# Side-chain substitutions in a minibinder against hemerythrin

The target was hemerythrin from Pseudomonadota.

Target sequence: MPGTRAATHKTTTRSRSRKEKENDPIALLEADHREVEKMFKEFEKKKEKDRDAAIELVGRILTELTVHTQIEEEIFYPTMRESGGDKMTDLLDEAEVEHASAKDLIAQISSMSPDEDLYDAKVTVLGEYVKHHVKEEEGEIFPKAKKAGVDMEELGNMLARRKEELMQEMGDGEASS

Starting binder sequence: MTRKEIKEYAKEKSKQLIDDADKIIKEAMDAGLSEEEAIAAYVEAHVNIFGLIRKLLKYLKKQ

Modelled complex:
């Protein structure tokens, strides 16, 4: 029944809700996690069935992880170190090590020919690293981040803007013309 | 050990595992593990490094 007033749908000025979700830093980072997990699953499905697609997918995975870790290290983690307590500092110190490990493996995979014997195995290892890291972030870091008293909308805006910039820069180097 | 030294120690140990990944995975498979099992064991070794940093940080706080 359209007895609802158009005025209530004007909460739709607030129905820039897609932008409000984009302004949620935790939702943004979790969406990245879901996308990367989906890509790893798709890689496992395609690696022997459609080799060209699987190799292309690895490139996308490495790009997404690089951008994701970069915005966390540039913006999210420093903000949480400033506002978080001792426990957050410990969690972020561990996360920093996990990021370094992932970056080392990303660099190794990037330097390999996809024909090398353990290429697929190393992509699978990277997927397991990401799974472990995501579990720690979503289970411990993100819950504490929600309680940190930070301007979450501003943080989400910064992350979204920086992510877009980085994705454009990497696309300009590969696909942009 | 300082907090910075603990992080650098863990990063160094992780890098050593990554540099040796081919060797470790192949040796595990030669020892009879499936590829899936070898990958799981290798990943567990890395996760143990991450757990080590947690323990060292706790020691720092207990003084």
């Amino acid at each position: 029944m359209p007895g609802t007033r158009a005025a209530t749908h004007k909460t739709t000025t607030r129905s820039r809700s897609r932008k409000e979700k984009e302004n949620d830093p935790i939702a943004l980072l979790e969406a990245d996690h879901r996308e990367v997990e989906k890509m790893f699953k798709e890689f496992e499905k395609k690696k022997e069935k459609d080799r060209d697609a699987a190799i292309e997918l690895v490139g996308r995975i490495l790009t997404e992880l690089t951008v994701h870790t970069q915005i966390e290290e540039e913006i999210f983690y420093p903000t949480m170190r400033e506002s978080g307590g001792d426990k957050m500092t410990d969690l972020l110190d561990e996360a920093e090590v996990e990021h370094a490990s992932a970056k080392d493996l990303i660099a190794q995979i990037s330097s390999m020919s996809p024909d090398e014997d353990l290429y697929d195995a190393k992509v699978t290892v990277l997927g397991e690293y990401v799974k472990h890291h995501v579990k720690e972030e979503e289970g411990e870091i993100f819950p504490k981040a929600k309680k940190a008293g930070v301007d979450m909308e501003e943080l989400g805006n910064m992350l979204a803007r920086r992510k877009e910039e980085l994705m454009q820069e990497m696309g300009d180097g590969e696909a942009s013309s | 050990m300082t907090r910075k030294e603990i992080k650098e120690y863990a990063k160094e140990k992780s890098k050593q595992l990554i540099d040796d990944a081919d060797k470790i995975i192949k040796e595990a498979m030669d020892a009879g593990l499936s590829e899936e099992e070898a990958i799981a064991a290798y990943v567990e070794a890395h996760v143990n490094i991450f757990g080590l940093i947690r323990k060292l940080l706790k020691y720092l706080k207990k003084q």

All structures and binding outcomes here were predicted by computer, and none was measured in an assay.

## The two binder helices

The first mutant had glutamine in place of Lys11, proline in place of Asp22, arginine in place of Glu35 and methionine in place of Phe50. Relative to the starting binder, these substitutions greatly weakened the predicted association. The mutant could not be placed reliably on the target. Originally, Lys11 and Asp22 had formed salt bridges with target Glu96 and Lys122, and Phe50 had lain against a patch including target Val97 and His132. Proline may have disrupted the first helix, although no substitution could be blamed individually.

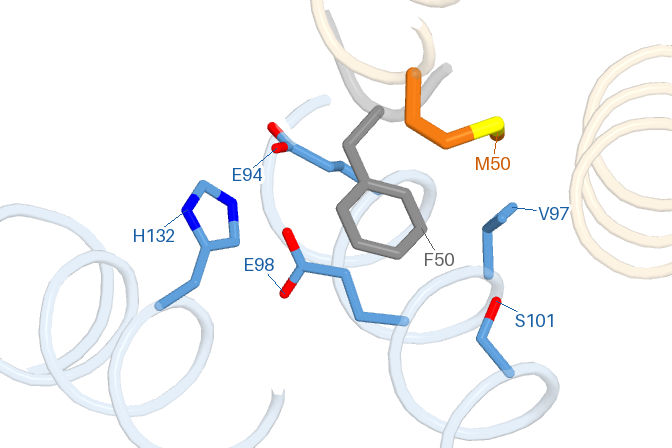
Methionine (orange, as for all new side chains) in place of Phe50 (gray, old), with target Glu94, Val97, Glu98, Ser101 and His132 (blue), the mutant laid onto the earlier pose. Each close-up shows one of several predicted models, with close polar atoms joined by dashes; the description keeps to bonds found in a majority of the models.

With valine in place of Ile39 and leucine in place of Phe50, predicted binding went down sharply. Both substitutions shrank side chains on the second helix. Val39 no longer reached target Val125, and Leu50 only grazed target Val97 and Glu98. Looser packing was a plausible cause, but the two effects could not be separated.

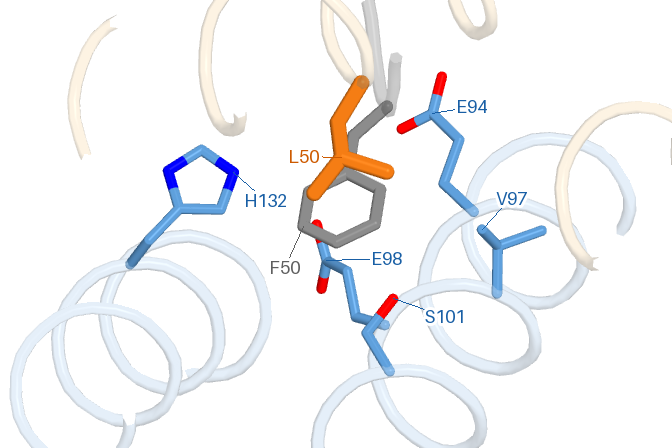
Leucine in place of Phe50, with target Glu94, Val97, Glu98, Ser101 and His132.

With threonine in place of Arg3 and leucine in place of His46, computed affinity seemed far lower than that of the starting binder, still the current lead. Short, neutral threonine gave up the salt bridges to target Asp90 and Asp93. Leucine still touched target Tyr129 but could not hydrogen-bond to it. Either loss might have mattered.

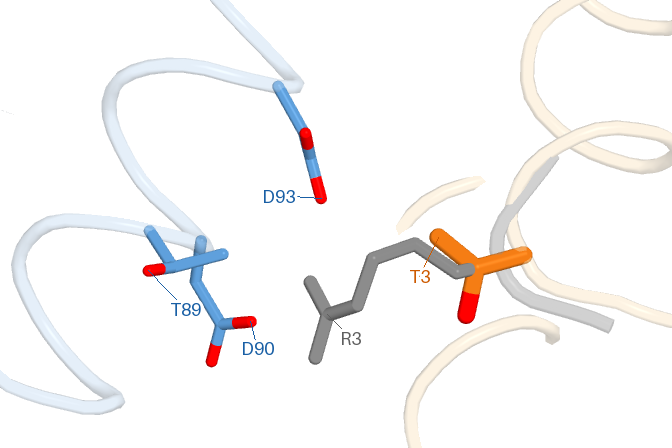
Threonine in place of Arg3, with target Thr89, Asp90 and Asp93.

Valine in place of Ile18, with methionine in place of Ile53, was predicted to leave the binder better able to bind. Position 18 traded contact with target Ser101 for Leu105. Where Ile53 had touched only target Glu94, the longer, flexible methionine also reached Asp93 and Val97. Either change could have improved the fit, and this mutant became the current lead.

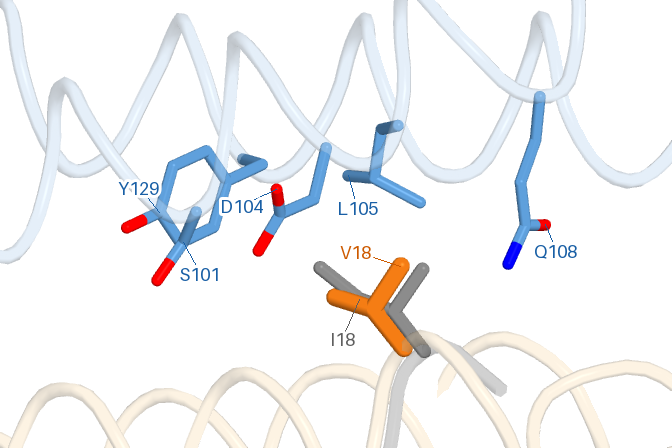
Valine in place of Ile18, with target Ser101, Asp104, Leu105, Gln108 and Tyr129.

## The charged contacts

As a variant of the current lead, the mutant with methionine in place of Ile39 and asparagine in place of Arg54 was a much weaker predicted binder. Met39 kept target Ala121 but lost Thr124 and Val125. Asn54 offered a hydrogen bond to target Glu98, probably a poor exchange for arginine's salt bridges to Glu94, Glu136 and Glu140.

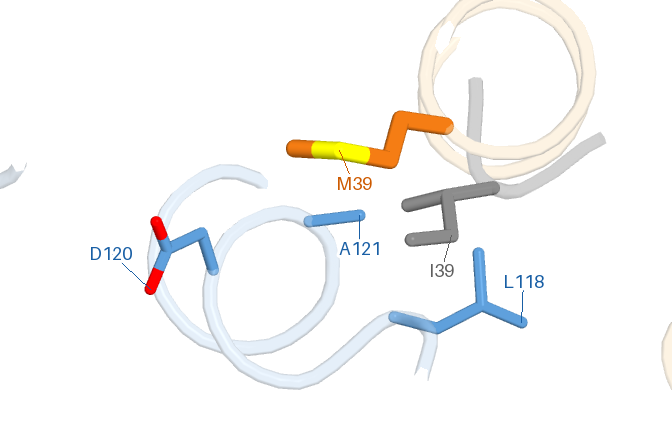
Methionine in place of Ile39, with target Leu118, Asp120 and Ala121, the old binder laid onto the new pose.

Introduced alone, histidine in place of Lys7 was a large setback for modelled binding. Lysine had paired with target Asp93 and Glu96, despite lying near the positive target Arg81. Histidine, shorter and mostly uncharged, retained only contact with target Val97, suggesting that this site needed both reach and charge.

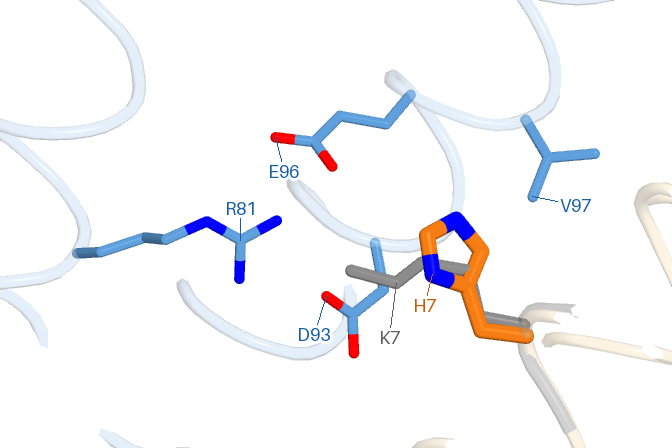
Histidine in place of Lys7, with target Arg81, Asp93, Glu96 and Val97.

## Around target Tyr129 and Val125

Relative to the current lead, threonine in place of Val18 scarcely altered the predicted association. Similar in shape to valine, it preserved contact with target Asp104 and Leu105 and the backbone hydrogen bond to Gln108. It added a hydrogen bond to target Tyr129, perhaps offset by the cost of burying a hydroxyl. Valine stayed.

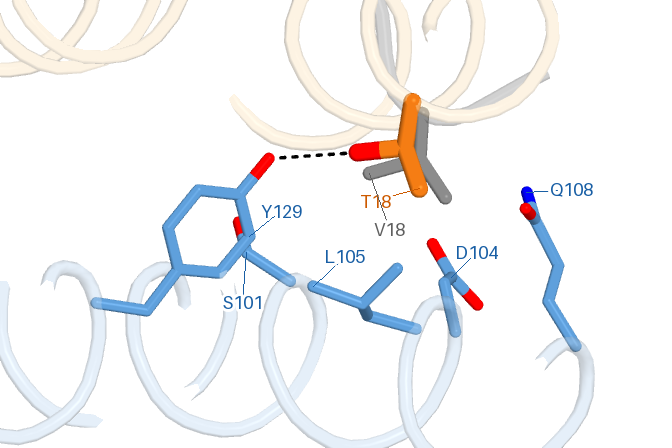
Threonine in place of Val18, with target Ser101, Asp104, Leu105, Gln108 and Tyr129.

With histidine in place of Tyr42, predicted binding went up. Tyrosine had rested against target Val125; histidine kept that contact while also touching and hydrogen-bonding to target Tyr129. Binder Val18 now met Tyr129 too, so the smaller polar ring apparently allowed a closer fit. This mutant became the current lead.

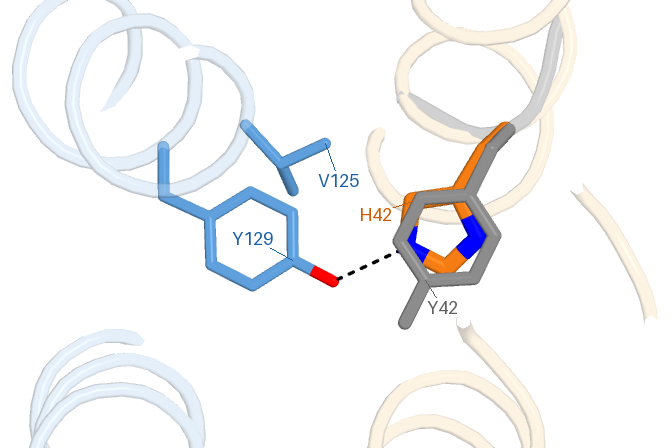
Histidine in place of Tyr42, with target Val125 and Tyr129.

With aspartate in place of Glu35 and threonine in place of Ile39, computed affinity appeared far lower. Position 35 lost only a faint contact with target Ala121, whereas the smaller, polar Thr39 lost target Thr124 and Val125. The binder shifted, and its Val18 left target Ser101, Asp104 and Leu105. Ile39 may therefore have helped to seat both helices.

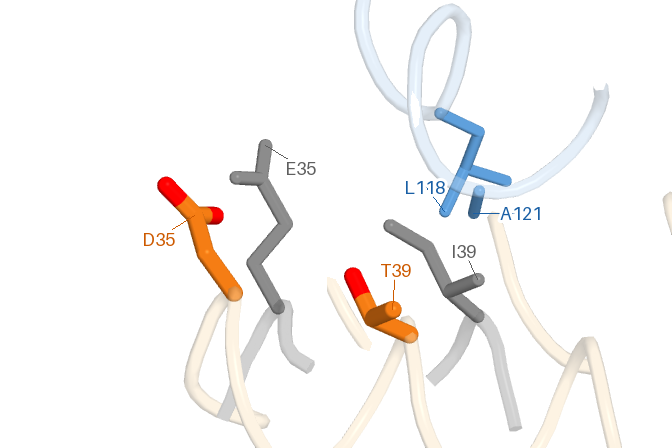
Threonine in place of Ile39 and aspartate in place of Glu35, with target Leu118 and Ala121, the old binder laid onto the new pose.

Isoleucine in place of both Ser14 and Val18, glutamate in place of Asp22 and glutamine in place of His46 were expected to leave the binder much less able to bind. Positions 14 and 46 lost their hydrogen bonds to target Ser101, position 18 its backbone bond to target Gln108, and position 22 its salt bridge to target Lys122. Much of the packing survived, which pointed to these polar losses without singling one out.

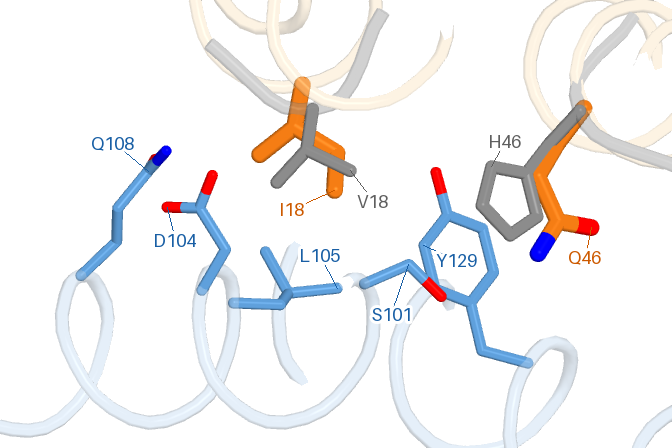
Isoleucine in place of Val18 and glutamine in place of His46, with target Ser101, Asp104, Leu105, Gln108 and Tyr129.

## Along target residues 86 to 104

The mutant with asparagine in place of Lys15 and tyrosine in place of Phe50 was a weaker predicted binder than the current lead. Tyrosine touched the same target residues as phenylalanine, while neutral Asn15 forfeited a salt bridge to target Asp104. The lost charge was the more visible explanation, though the added hydroxyl might also have carried a cost.

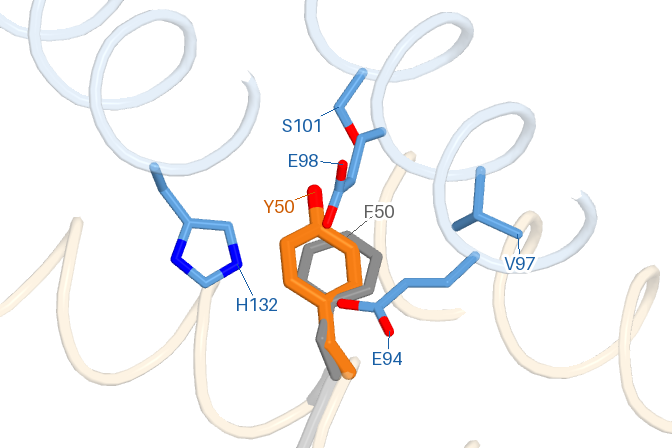
Tyrosine in place of Phe50, with target Glu94, Val97, Glu98, Ser101 and His132.

Introduced into the current lead, lysine in place of Arg3 was a setback for modelled binding. It kept the salt bridge to target Asp90 but lost Asp93 and Thr89. Charge alone was apparently insufficient, perhaps because arginine's broad guanidinium group could engage more of this surface.

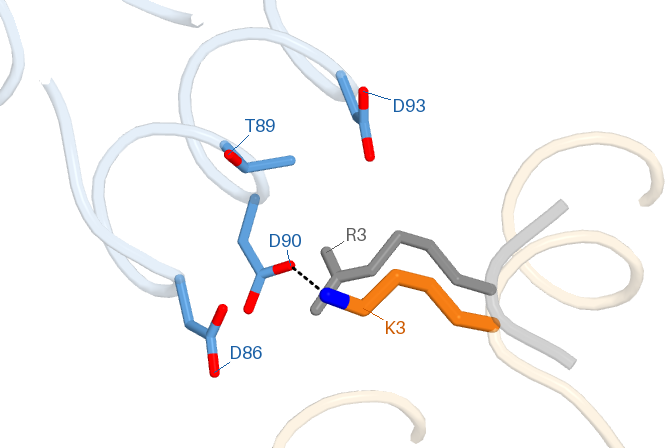
Lysine in place of Arg3, with target Thr89, Asp86, Asp90 and Asp93.

Leucine in place of Ser14 did not appreciably alter the predicted association. The hydrogen bond to target Ser101 disappeared, and leucine merely brushed that residue and Val97. The bond thus seemed dispensable, though the current lead kept serine.

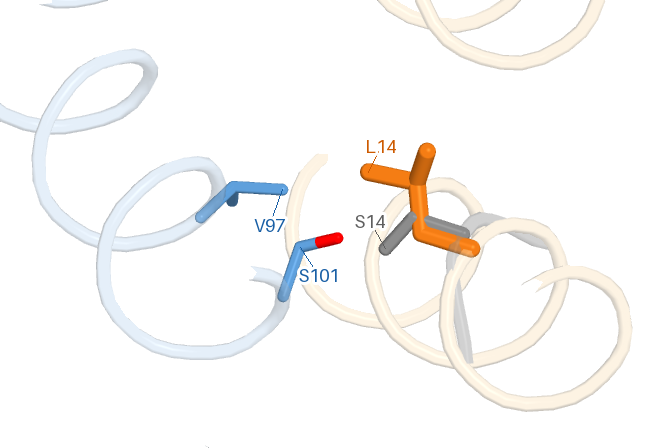
Leucine in place of Ser14, with target Val97 and Ser101.

With phenylalanine in place of Ala10 and tyrosine in place of Leu57, predicted binding stayed about level. Phe10 made little more of target Val97 than alanine had. Tyr57 kept contact with target Asp90 and added a hydrogen bond to Asp93, but binder Arg3 lost its bridge to that aspartate, possibly cancelling the gain. Neither substitution was retained.

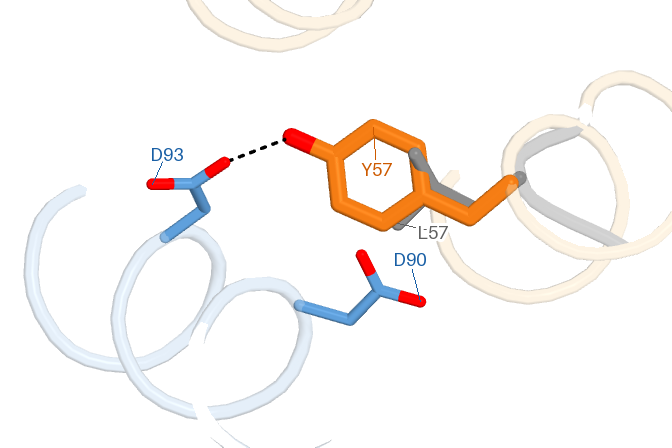
Tyrosine in place of Leu57, with target Asp90 and Asp93.

With glutamine in place of Ser14, computed affinity seemed much the same. Glutamine reached target Val97 and Ala100 and hydrogen-bonded to both the backbone and side chain of Ser101. These extra contacts did not explain the flat result, and serine again stayed.

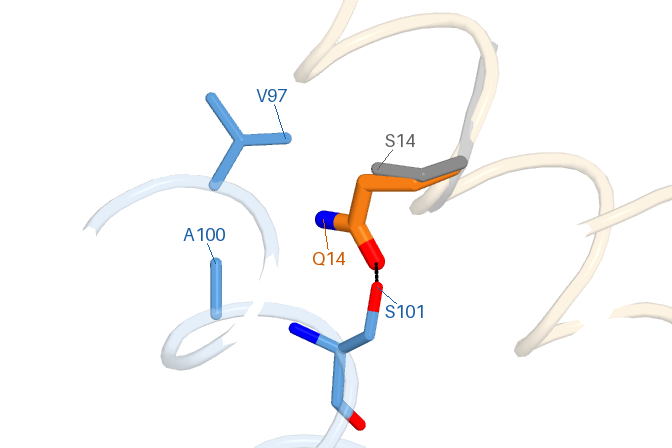
Glutamine in place of Ser14, with target Val97, Ala100 and Ser101.

## The edges of the interface

Arginine in place of Lys26, Leu60 and Lys61, together with leucine in place of Phe50, was predicted to leave the binder better able to bind. Arg26 added a salt bridge to target Asp117. Arg61 kept the bridge to target Asp90 and spread across Asp86 and Lys87, despite the latter's like charge, while Arg60 made no lasting contact. Binder Arg3 also gained a bridge to target Asp86.

Leu50 retained target Val97 and Glu98 but lost Glu94 and His132. An aromatic ring was evidently not essential here, which cast suspicion on Val39 in the earlier leucine mutant, although the surrounding sequence differed. All four substitutions entered the current lead, with none individually credited.

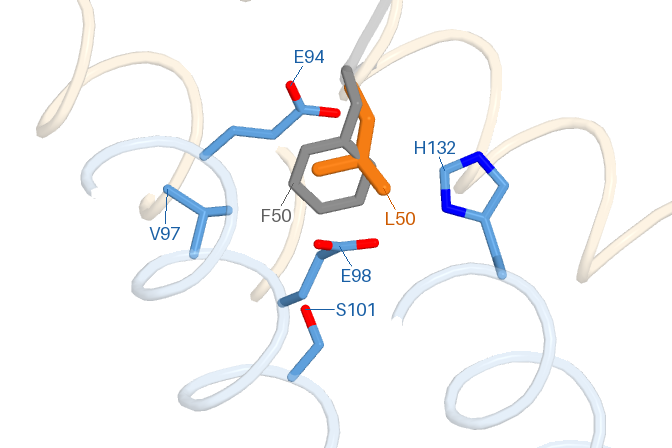
Leucine in place of Phe50, with target Glu94, Val97, Glu98, Ser101 and His132.

The mutant with histidine in place of Leu57 was predicted to be about as effective a binder as the current lead. Histidine added a hydrogen bond to target Asp90, but binder Arg3 lost its bridge to target Asp93, suggesting another even exchange. Leucine remained.

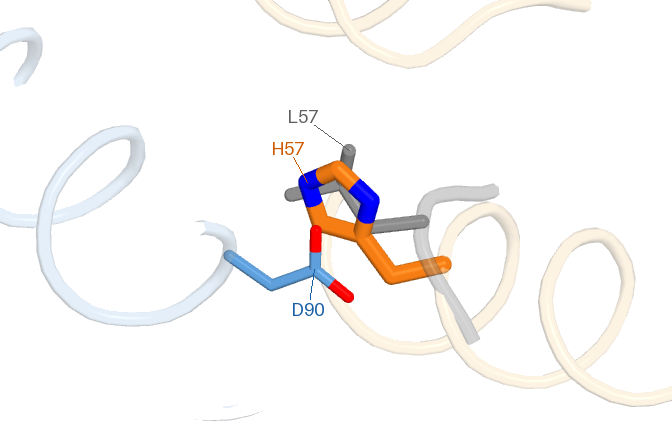
Histidine in place of Leu57, with target Asp90.

Restoring lysine in place of Arg26 was a neutral change for modelled binding. Lysine maintained the salt bridge to target Asp117 while losing contact with Leu118. Either positive residue apparently sufficed, so arginine, though kept, was unlikely to explain the preceding gain alone.

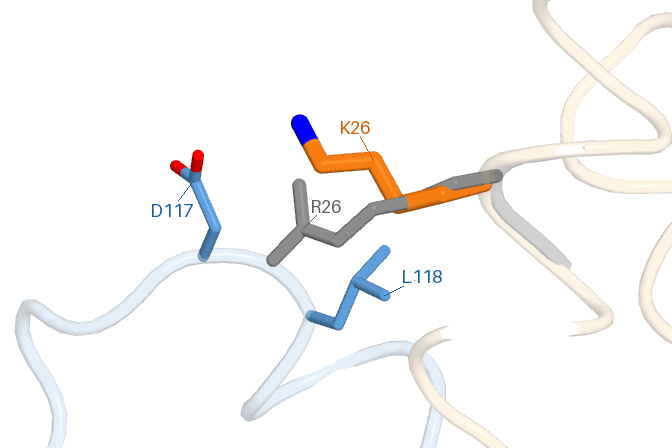
Lysine in place of Arg26, with target Asp117 and Leu118.

Relative to the current lead, leucine in place of Ile25 left the predicted association essentially unchanged. Isoleucine had rested against target Leu118, whereas leucine only skimmed it and Ala121. Close packing there seemed to matter little, and the substitution was not adopted.

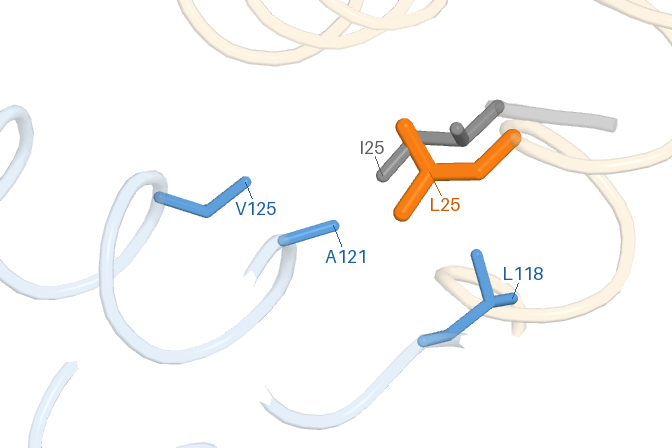
Leucine in place of Ile25, with target Leu118, Ala121 and Val125.

## What the predictions favored

The best design carried Val18, Arg26, His42, Leu50, Met53, Arg60 and Arg61. Its interface was modelled with confidence, and its predicted binding far exceeded that of the starting binder.

Final binder sequence: MTRKEIKEYAKEKSKQLVDDADKIIREAMDAGLSEEEAIAAHVEAHVNILGLMRKLLKYRRKQ

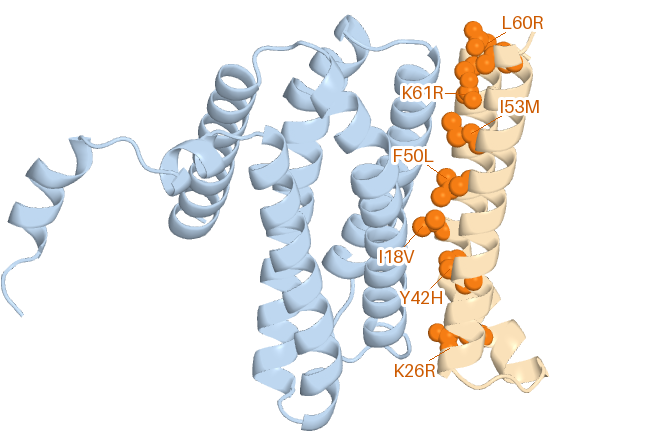
The whole final complex, with the target pale blue, the binder pale orange and side chains differing from the start as orange spheres.

The predictions favored long, positive side chains facing the target's acidic residues. Single substitutions supported binder Arg3 beside target Asp90 and Asp93, and binder Lys7 beside target Asp93 and Glu96. Combined substitutions gave less direct support for binder Lys15, Arg54 and Arg61.

Around target Tyr129, the predictions favored histidine at binder position 42 and, less certainly, 46, with compact valine or threonine at 18. Hydrophobic binder residues suited the neighboring surfaces: Ile39 against target Val125, and Leu50 and Met53 against target Val97. Every mutant that replaced Ile39 lost Val125 and fared far worse, although each carried a second substitution.

Binder positions 14, 25, 26 and 57 tolerated some variation, and extra hydrogen bonds at 14 or 57 brought no predicted benefit. The changes to avoid were shortening or neutralizing the positive residues at 3, 7, 15 and 54, disturbing Ile39 or His46 and, probably, placing proline within a helix.